The target was the TIR-like domain-containing protein ThsB of the bacterial Thoeris system.

Target sequence: MTTPNIFISHRWAYADDYDKLVDKFEEYSFSYLDYSVPINDPLDEDKTNKIKIALKEQIRQCNYLIIFANMAMANSYWCKYEIEVATHFNKPILSIKPHGYAGNIPTFIQNADTEGGPVGFNTPAIIRKICNKLDHPIPSGV

Starting nanobody, numbered sequentially along the chain: EVQLVESGGGVVQPGGSLRLSCVASRITVSDNNMAWYRQTPGNQRDWLATIYLAGVTDYADSVKGRFTVSRDNAKNTVYLQMNSLRPEDTALYYCRDLQHHYWGQGTLVTVSS

Here is the predicted structure of the unmutated complex.
Amino acid sequence: MTTPNIFISHRWAYADDYDKLVDKFEEYSFSYLDYSVPINDPLDEDKTNKIKIALKEQIRQCNYLIIFANMAMANSYWCKYEIEVATHFNKPILSIKPHGYAGNIPTFIQNADTEGGPVGFNTPAIIRKICNKLDHPIPSGV
Amino acid sequence: EVQLVESGGGVVQPGGSLRLSCVASRITVSDNNMAWYRQTPGNQRDWLATIYLAGVTDYADSVKGRFTVSRDNAKNTVYLQMNSLRPEDTALYYCRDLQHHYWGQGTLVTVSS
């Protein structure tokens, strides 16, 4: 039984929601490999091309992609690219509403979601969705 | 359990160079995203550089052009080459396995006259 390869779309400058999710995954003993590429949005075309290679390869290898359903992520150059690549490879995409987020849920993210989201930030429910999709055992206590 | 052991830290004058090493066990560095961070007392760990699976690298603005991350797959080791060191680079430097979220113990770099 293989450990899930999960790509969590985030930018290191906006990593609070990512950090909360990773902490919660650890709290619930959810075993996964983090295939994320947490790069800030680019200013340089040359670096953009090199990063696209890394993103494409890591998304190709992932089993499941998580995105955060807020306007900052919808406007992120890399978040848009990651969604395009994940859609091209037919990867499951689940969007999560950040804790306390009261803004509009971006249409672009809603349209990209393949897994019945956007869902609230409820970690046991998120783990169950991933495990059920990938036919992976649900950790005890979830 | 993954183990990451950093070495190569020390005292160096401004403008000097150091090469840090991170030897990994129970993972293969070429199959993982590997990163370097640093931490000064009372502050969060700051990301510096990452080497991704395909060998592509990325750097924080504060170190671009001065630091280079690389790896030697035969030695299962990730390196951080630090050039043109400044007093502001004084910190505890950590290697991190971004896929498993494991940290090494850190190696101290002091840049002073």

All structures and changes in binding described here were computed, and none was checked by experiment.

## Design 1: D58W

Taken on its own, D58W appeared to disfavor predicted binding. In the parent (the best design so far), D58 of the binder's CDR2 lay against target I39. Tryptophan might seem a natural partner for an isoleucine, but the variant could not be placed reliably on the target. The indole may have been too large for the space, and the starting design remained the parent.

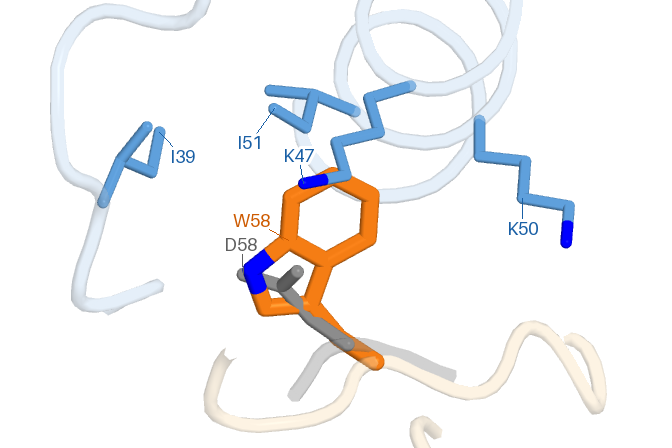
D58W near target I39, K47, K50 and I51, with the old side chain in gray, the new one in orange and target residues in blue. Each close-up shows one of several predicted models, with close polar atoms joined by dashes; a bond that most other predictions lack is treated as absent in the text.

## Design 2: H101Y

H101Y weakened predicted binding and was discarded. H101, in CDR3, had hydrogen-bonded to target Y18 and D34 while resting against V22, Y32 and D34. With tyrosine, no dependable complex emerged. Histidine offers a compact ring with nitrogens that can donate or accept hydrogen bonds, an arrangement that the longer phenol probably could not reproduce.

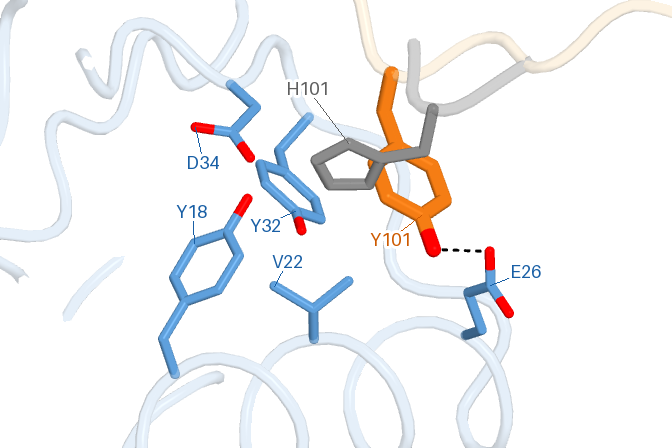
H101Y beside target Y18, V22, Y32 and D34.

## Design 3: Y52F and H101K

Once Y52F and H101K were made, the modelled interaction was undermined, and neither was kept. Y52, in CDR2, had packed against target V37 and I39. Phenylalanine retained its ring but lacked the hydroxyl, while lysine replaced the hydrogen-bonding ring of H101 with a flexible, charged chain. The variant's position on the target was uncertain, and either substitution could have been responsible.

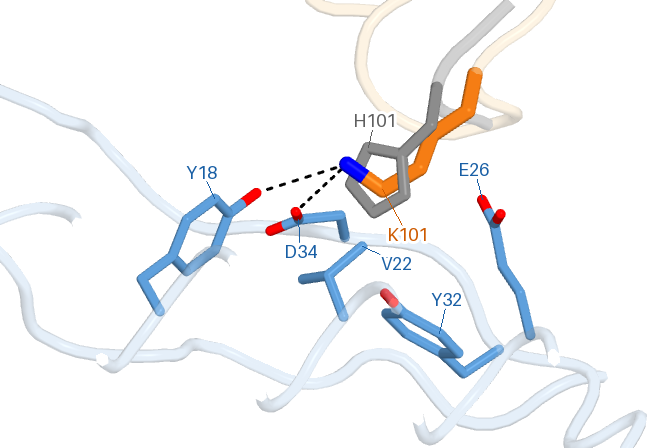
H101K among target Y18, V22, Y32 and D34.

## Design 4: L53V and H101M

Next came L53V with H101M, and predicted affinity worsened. Valine shortened the CDR2 side chain that had touched target Q58, and methionine could not be expected to replace the hydrogen bonds of H101. No convincing binding mode was found, and the two effects could not be separated. The parent stayed as it was.

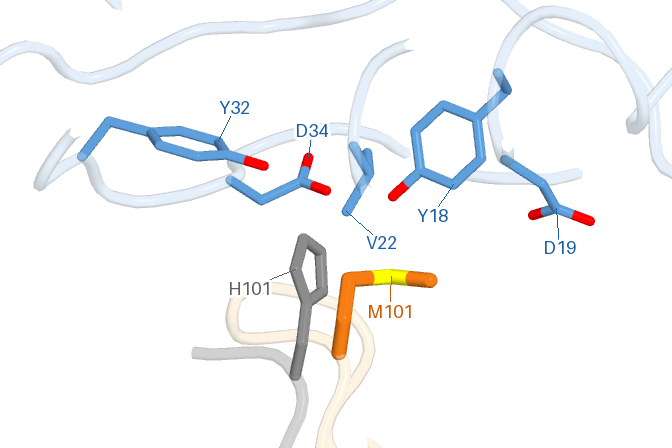
H101M with target Y18, V22, Y32 and D34.

## Design 5: L53I

By itself, L53I appeared to favor binding in the prediction. Leucine had packed against target Q58, whereas isoleucine only grazed it, so the contacts did not explain the gain. Isoleucine has the same size but branches closer to the backbone, which may have suited the shape of CDR2. This design became the parent.

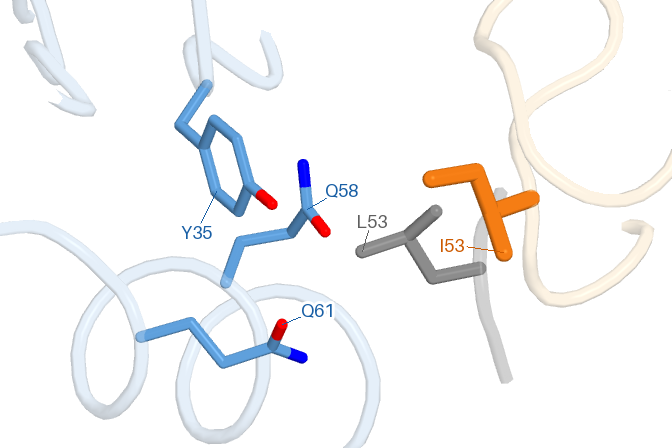
L53I near target Y35, Q58 and Q61.

## Design 6: R96Y

R96Y lowered computed affinity and was dropped. R96, at the base of CDR3, had made only glancing contact with target V22, yet the tyrosine variant had no well-defined placement. So small a contact hardly accounted for the result; the arginine may instead have supported the loop or contributed a useful charge.

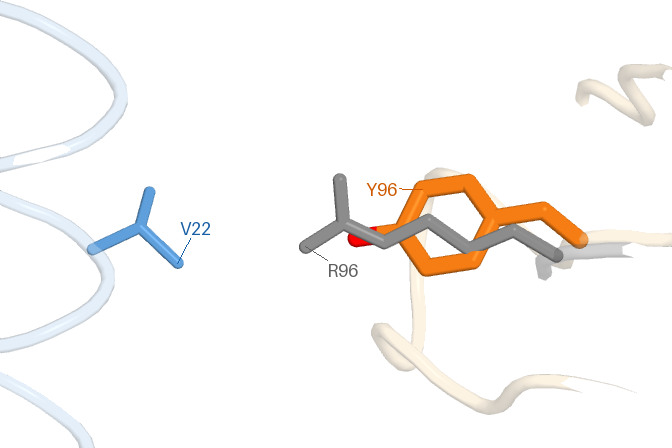
R96Y and target V22.

## Design 7: N32S and L98R

With N32S and L98R in place, the predicted interaction was strengthened, and both were carried forward. Binder position 32, in CDR1, made no lasting contact as either residue. In CDR3, L98 had leaned on target W12, whereas R98 laid its long side chain against target P38.

Other contacts rearranged. Binder N33 gained a hydrogen bond to target Q58. Binder Y52 exchanged a hydrogen bond to target W12 for one to the backbone of P38, and packed on target A54 instead of P38, while binder Y37 left W12. The gain may have come from this wider adjustment and could not be assigned to one substitution.

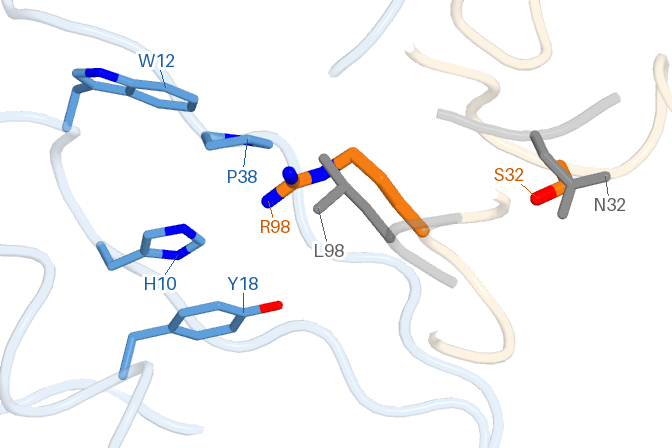
L98R and N32S, with target H10, W12, Y18 and P38.

## Design 8: N33D and H101Y

The combination of N33D and H101Y was tried, and predicted affinity fell sharply. N33, in CDR1, had hydrogen-bonded to target Q58 and the backbone of S36, and H101 to target Y32 and D34. Aspartate adds a negative charge and lacks the donor group of asparagine, which may have mattered here. However, the variant gave no trustworthy complex, and H101Y had already been unfavorable alone, so the part played by N33D was unclear. Neither was retained.

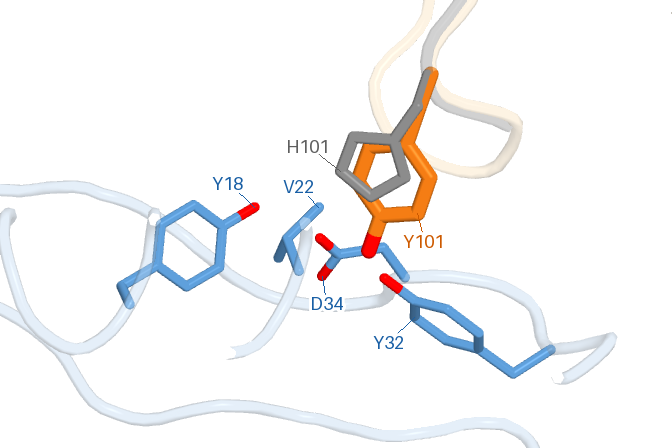
H101Y beside target Y18, V22, Y32 and D34, with the variant superimposed on the parent's pose.

## Design 9: Y52G

Y52G alone appeared strongly to disfavor modelled binding and was rejected. The tyrosine had packed against target V37 and A54 and hydrogen-bonded to the backbone of P38. Glycine made no steady contact, and the binder shifted.

Binder V56 now reached target I51, and binder D58 met target W12 and N40. But binder N33 lost its hydrogen bond to target Q58, binder I53 left target Y35, and V56 left target I53. The ring therefore seemed to hold its neighbors in position as well as making contacts of its own.

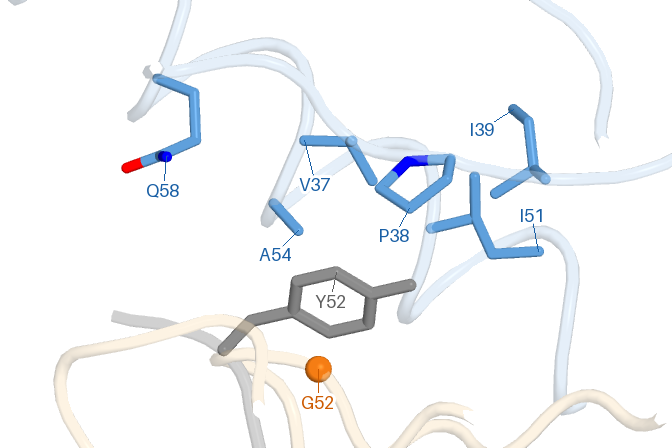
Y52G among target V37, P38, A54 and Q58.

## Design 10: I53V

I53V greatly weakened predicted binding, so isoleucine stayed. In this parent, binder I53 packed against target Y35 and Q58; with valine, the complex could not be modelled with confidence. Valine keeps the branch near the backbone but is one carbon shorter. Together with the gain from L53I, this suggested that both reach and shape mattered.

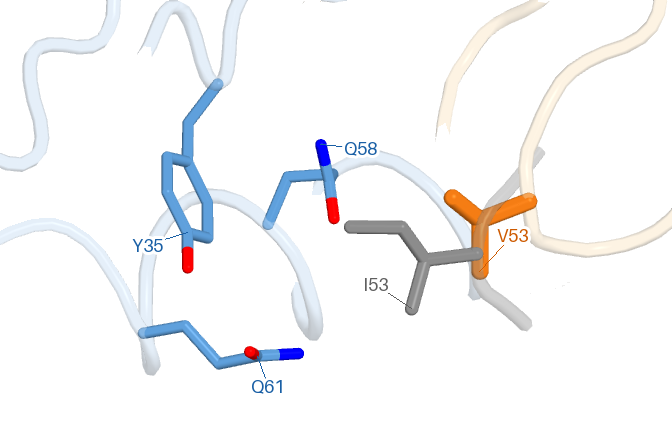
I53V near target Y35, Q58 and Q61.

## Design 11: H100R

After H100R was introduced, the computed interaction was stronger, and this design became the parent. Both the old and the new CDR3 residue packed against target L33, which arginine can do through the nonpolar part of its chain. Elsewhere, binder A54 gained contact with target E57, and binder Q99 lost contact with L33. No salt bridge appeared at R100, and the contacts offered no clear reason for the improvement.

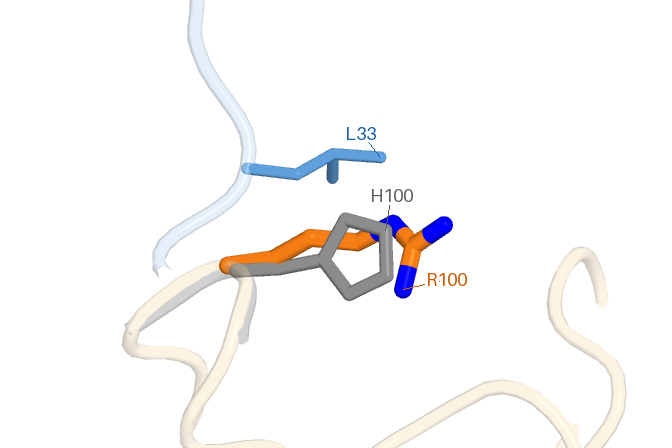
H100R against target L33.

## Design 12: N33T

N33T was tested next; predicted affinity improved, and the substitution was kept. By this stage, binder N33 merely brushed target D34, Y35, S36 and Q58. Threonine formed a definite hydrogen bond to Q58. Binder Y52 also came to pack on Q58, and the backbone of binder I53 hydrogen-bonded to it, although binder Q99 lost contact with target Y35. The compact, hydroxyl-bearing side chain seemed to let CDR1 and CDR2 close around the same glutamine.

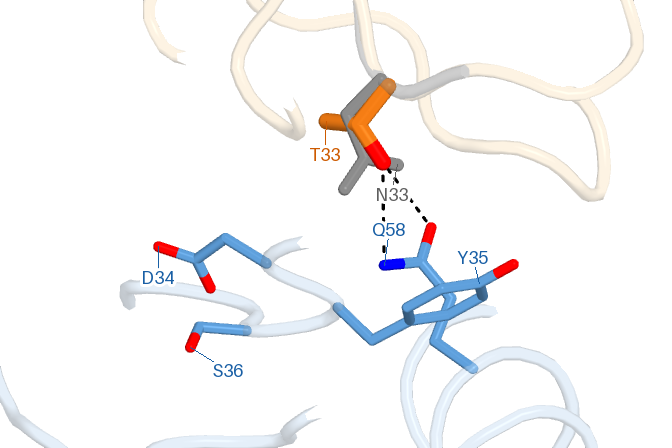
N33T with target D34, Y35, S36 and Q58.

## Design 13: I53T and V56Q

Taken together, I53T and V56Q appeared to disfavor predicted binding heavily, and both were discarded. Binder T53 hydrogen-bonded to target Q61 but gave up the packing on Y35 and Q58 and the backbone hydrogen bond to Q58. Binder Q56 still touched target I53 and A54, as valine had, but no longer K50.

A salt bridge between binder D58 and target K47 also disappeared, as did the packing of binder Q99 on target D34. Polar side chains seemed a poor exchange for close nonpolar contact along this helix, though neither substitution was isolated.

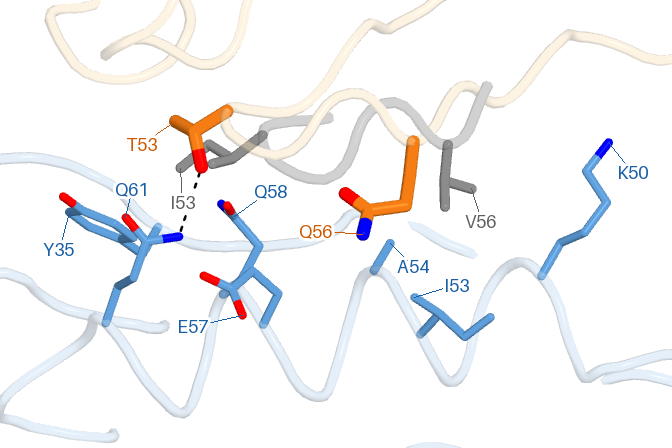
I53T and V56Q along target Y35, K50, I53, A54, Q58 and Q61.

## Design 14: Y52D and V56L

Y52D with V56L severely weakened modelled binding, and the parent was unchanged. Y52 had spanned target V37, P38, A54 and Q58, while V56 rested on target K50, I53 and A54. The variant found no reliable placement. Replacing the ring with a small charged group was a likely cause, given the result of Y52G, but the larger leucine may also have crowded the helix.

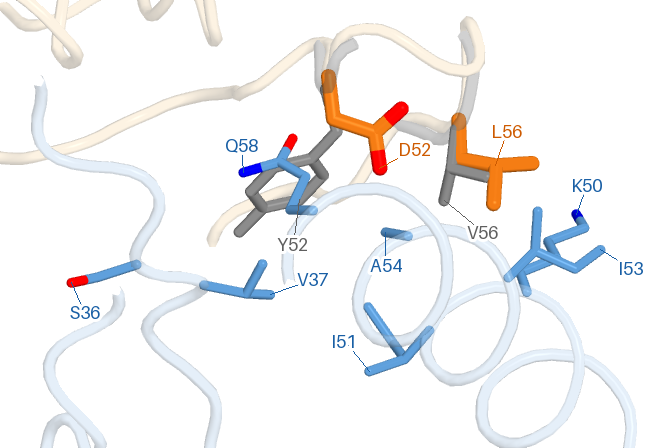
V56L and Y52D near target V37, K50, I53, A54 and Q58, with the variant overlaid on the parent's pose.

## Design 15: I53V and D58E

Once I53V and D58E were made, the predicted interaction was badly undermined, and neither was adopted. Binder V53 only skimmed target Q58 and Q61, and binder Y52 lost its packing on Q58. Binder D58 had formed a salt bridge with target K47 and packed on I51, whereas E58 made faint contact with P38 and I39. Keeping the charge thus did not preserve the salt bridge in this design. Because I53V had been very unfavorable alone, the cost of D58E remained unknown.

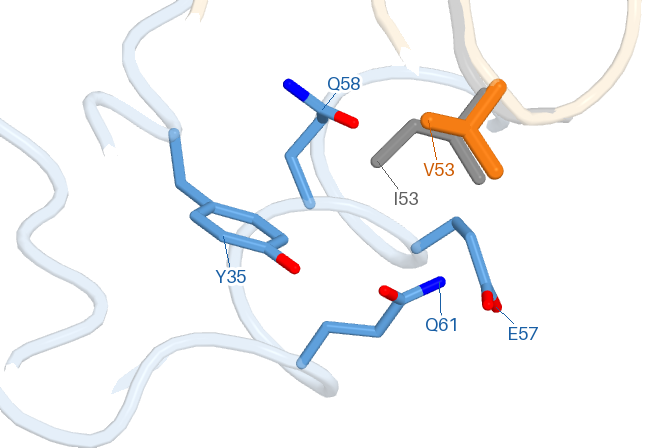
I53V beside target Y35, E57, Q58 and Q61.

## Design 16: T28A

T28A left predicted affinity about the same. Neither threonine nor alanine at this CDR1 position made sustained contact with the target, consistent with a site outside the interface. Binder H101 lost its hydrogen bond to target Y32 without an evident penalty. The parent was retained.

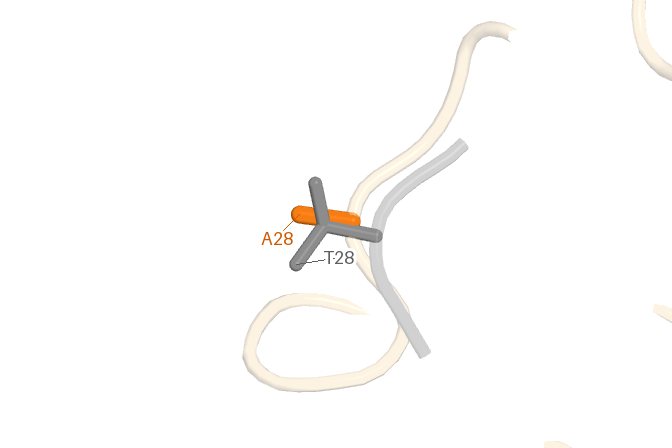
T28A, with no target residue near enough to be drawn.

## The resulting complex

Design 12 was the best overall, carrying N32S, N33T, L53I, L98R and H100R. It was predicted to bind far better than the starting nanobody, with a confidently modelled interface.

Final sequence: EVQLVESGGGVVQPGGSLRLSCVASRITVSDSTMAWYRQTPGNQRDWLATIYIAGVTDYADSVKGRFTVSRDNAKNTVYLQMNSLRPEDTALYYCRDRQRHYWGQGTLVTVSS

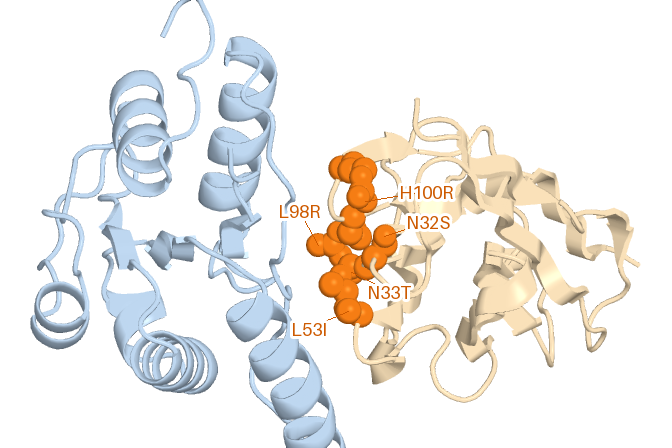
The whole final complex, with the target in pale blue, the binder in pale orange and the side chains that differ from the start as orange spheres.

## What the target asks of a binder

Along the target's helical surface, the predictions favor a cluster around Q58: a small hydrogen-bonding threonine at binder position 33, a tyrosine at 52 that also covers target V37, P38 and A54, and an isoleucine at 53 that also reaches target Y35. Valine at binder position 56 rests on the helix, and aspartate at 58 pairs with target K47, although binder K64 brings a like charge close to that lysine.

Along the target's loops, the models favor histidine at binder position 101, packed on target V22 and hydrogen-bonded to D34, and arginine at 100, against target L33. Binder Q99 adds a backbone-to-backbone hydrogen bond with D34, R98 lies on target P38, and framework W47 meets target W12.

The predictions argue against removing the ring at binder position 52, shortening the side chain at 53, putting tryptophan at 58, or putting tyrosine at 96 or 101. Other replacements at 52, 56, 58 and 101, along with aspartate at 33 and threonine at 53, fared poorly but were tried only in combination. Overall, the models favor closely fitted side chains, and even a difference of one carbon could matter greatly.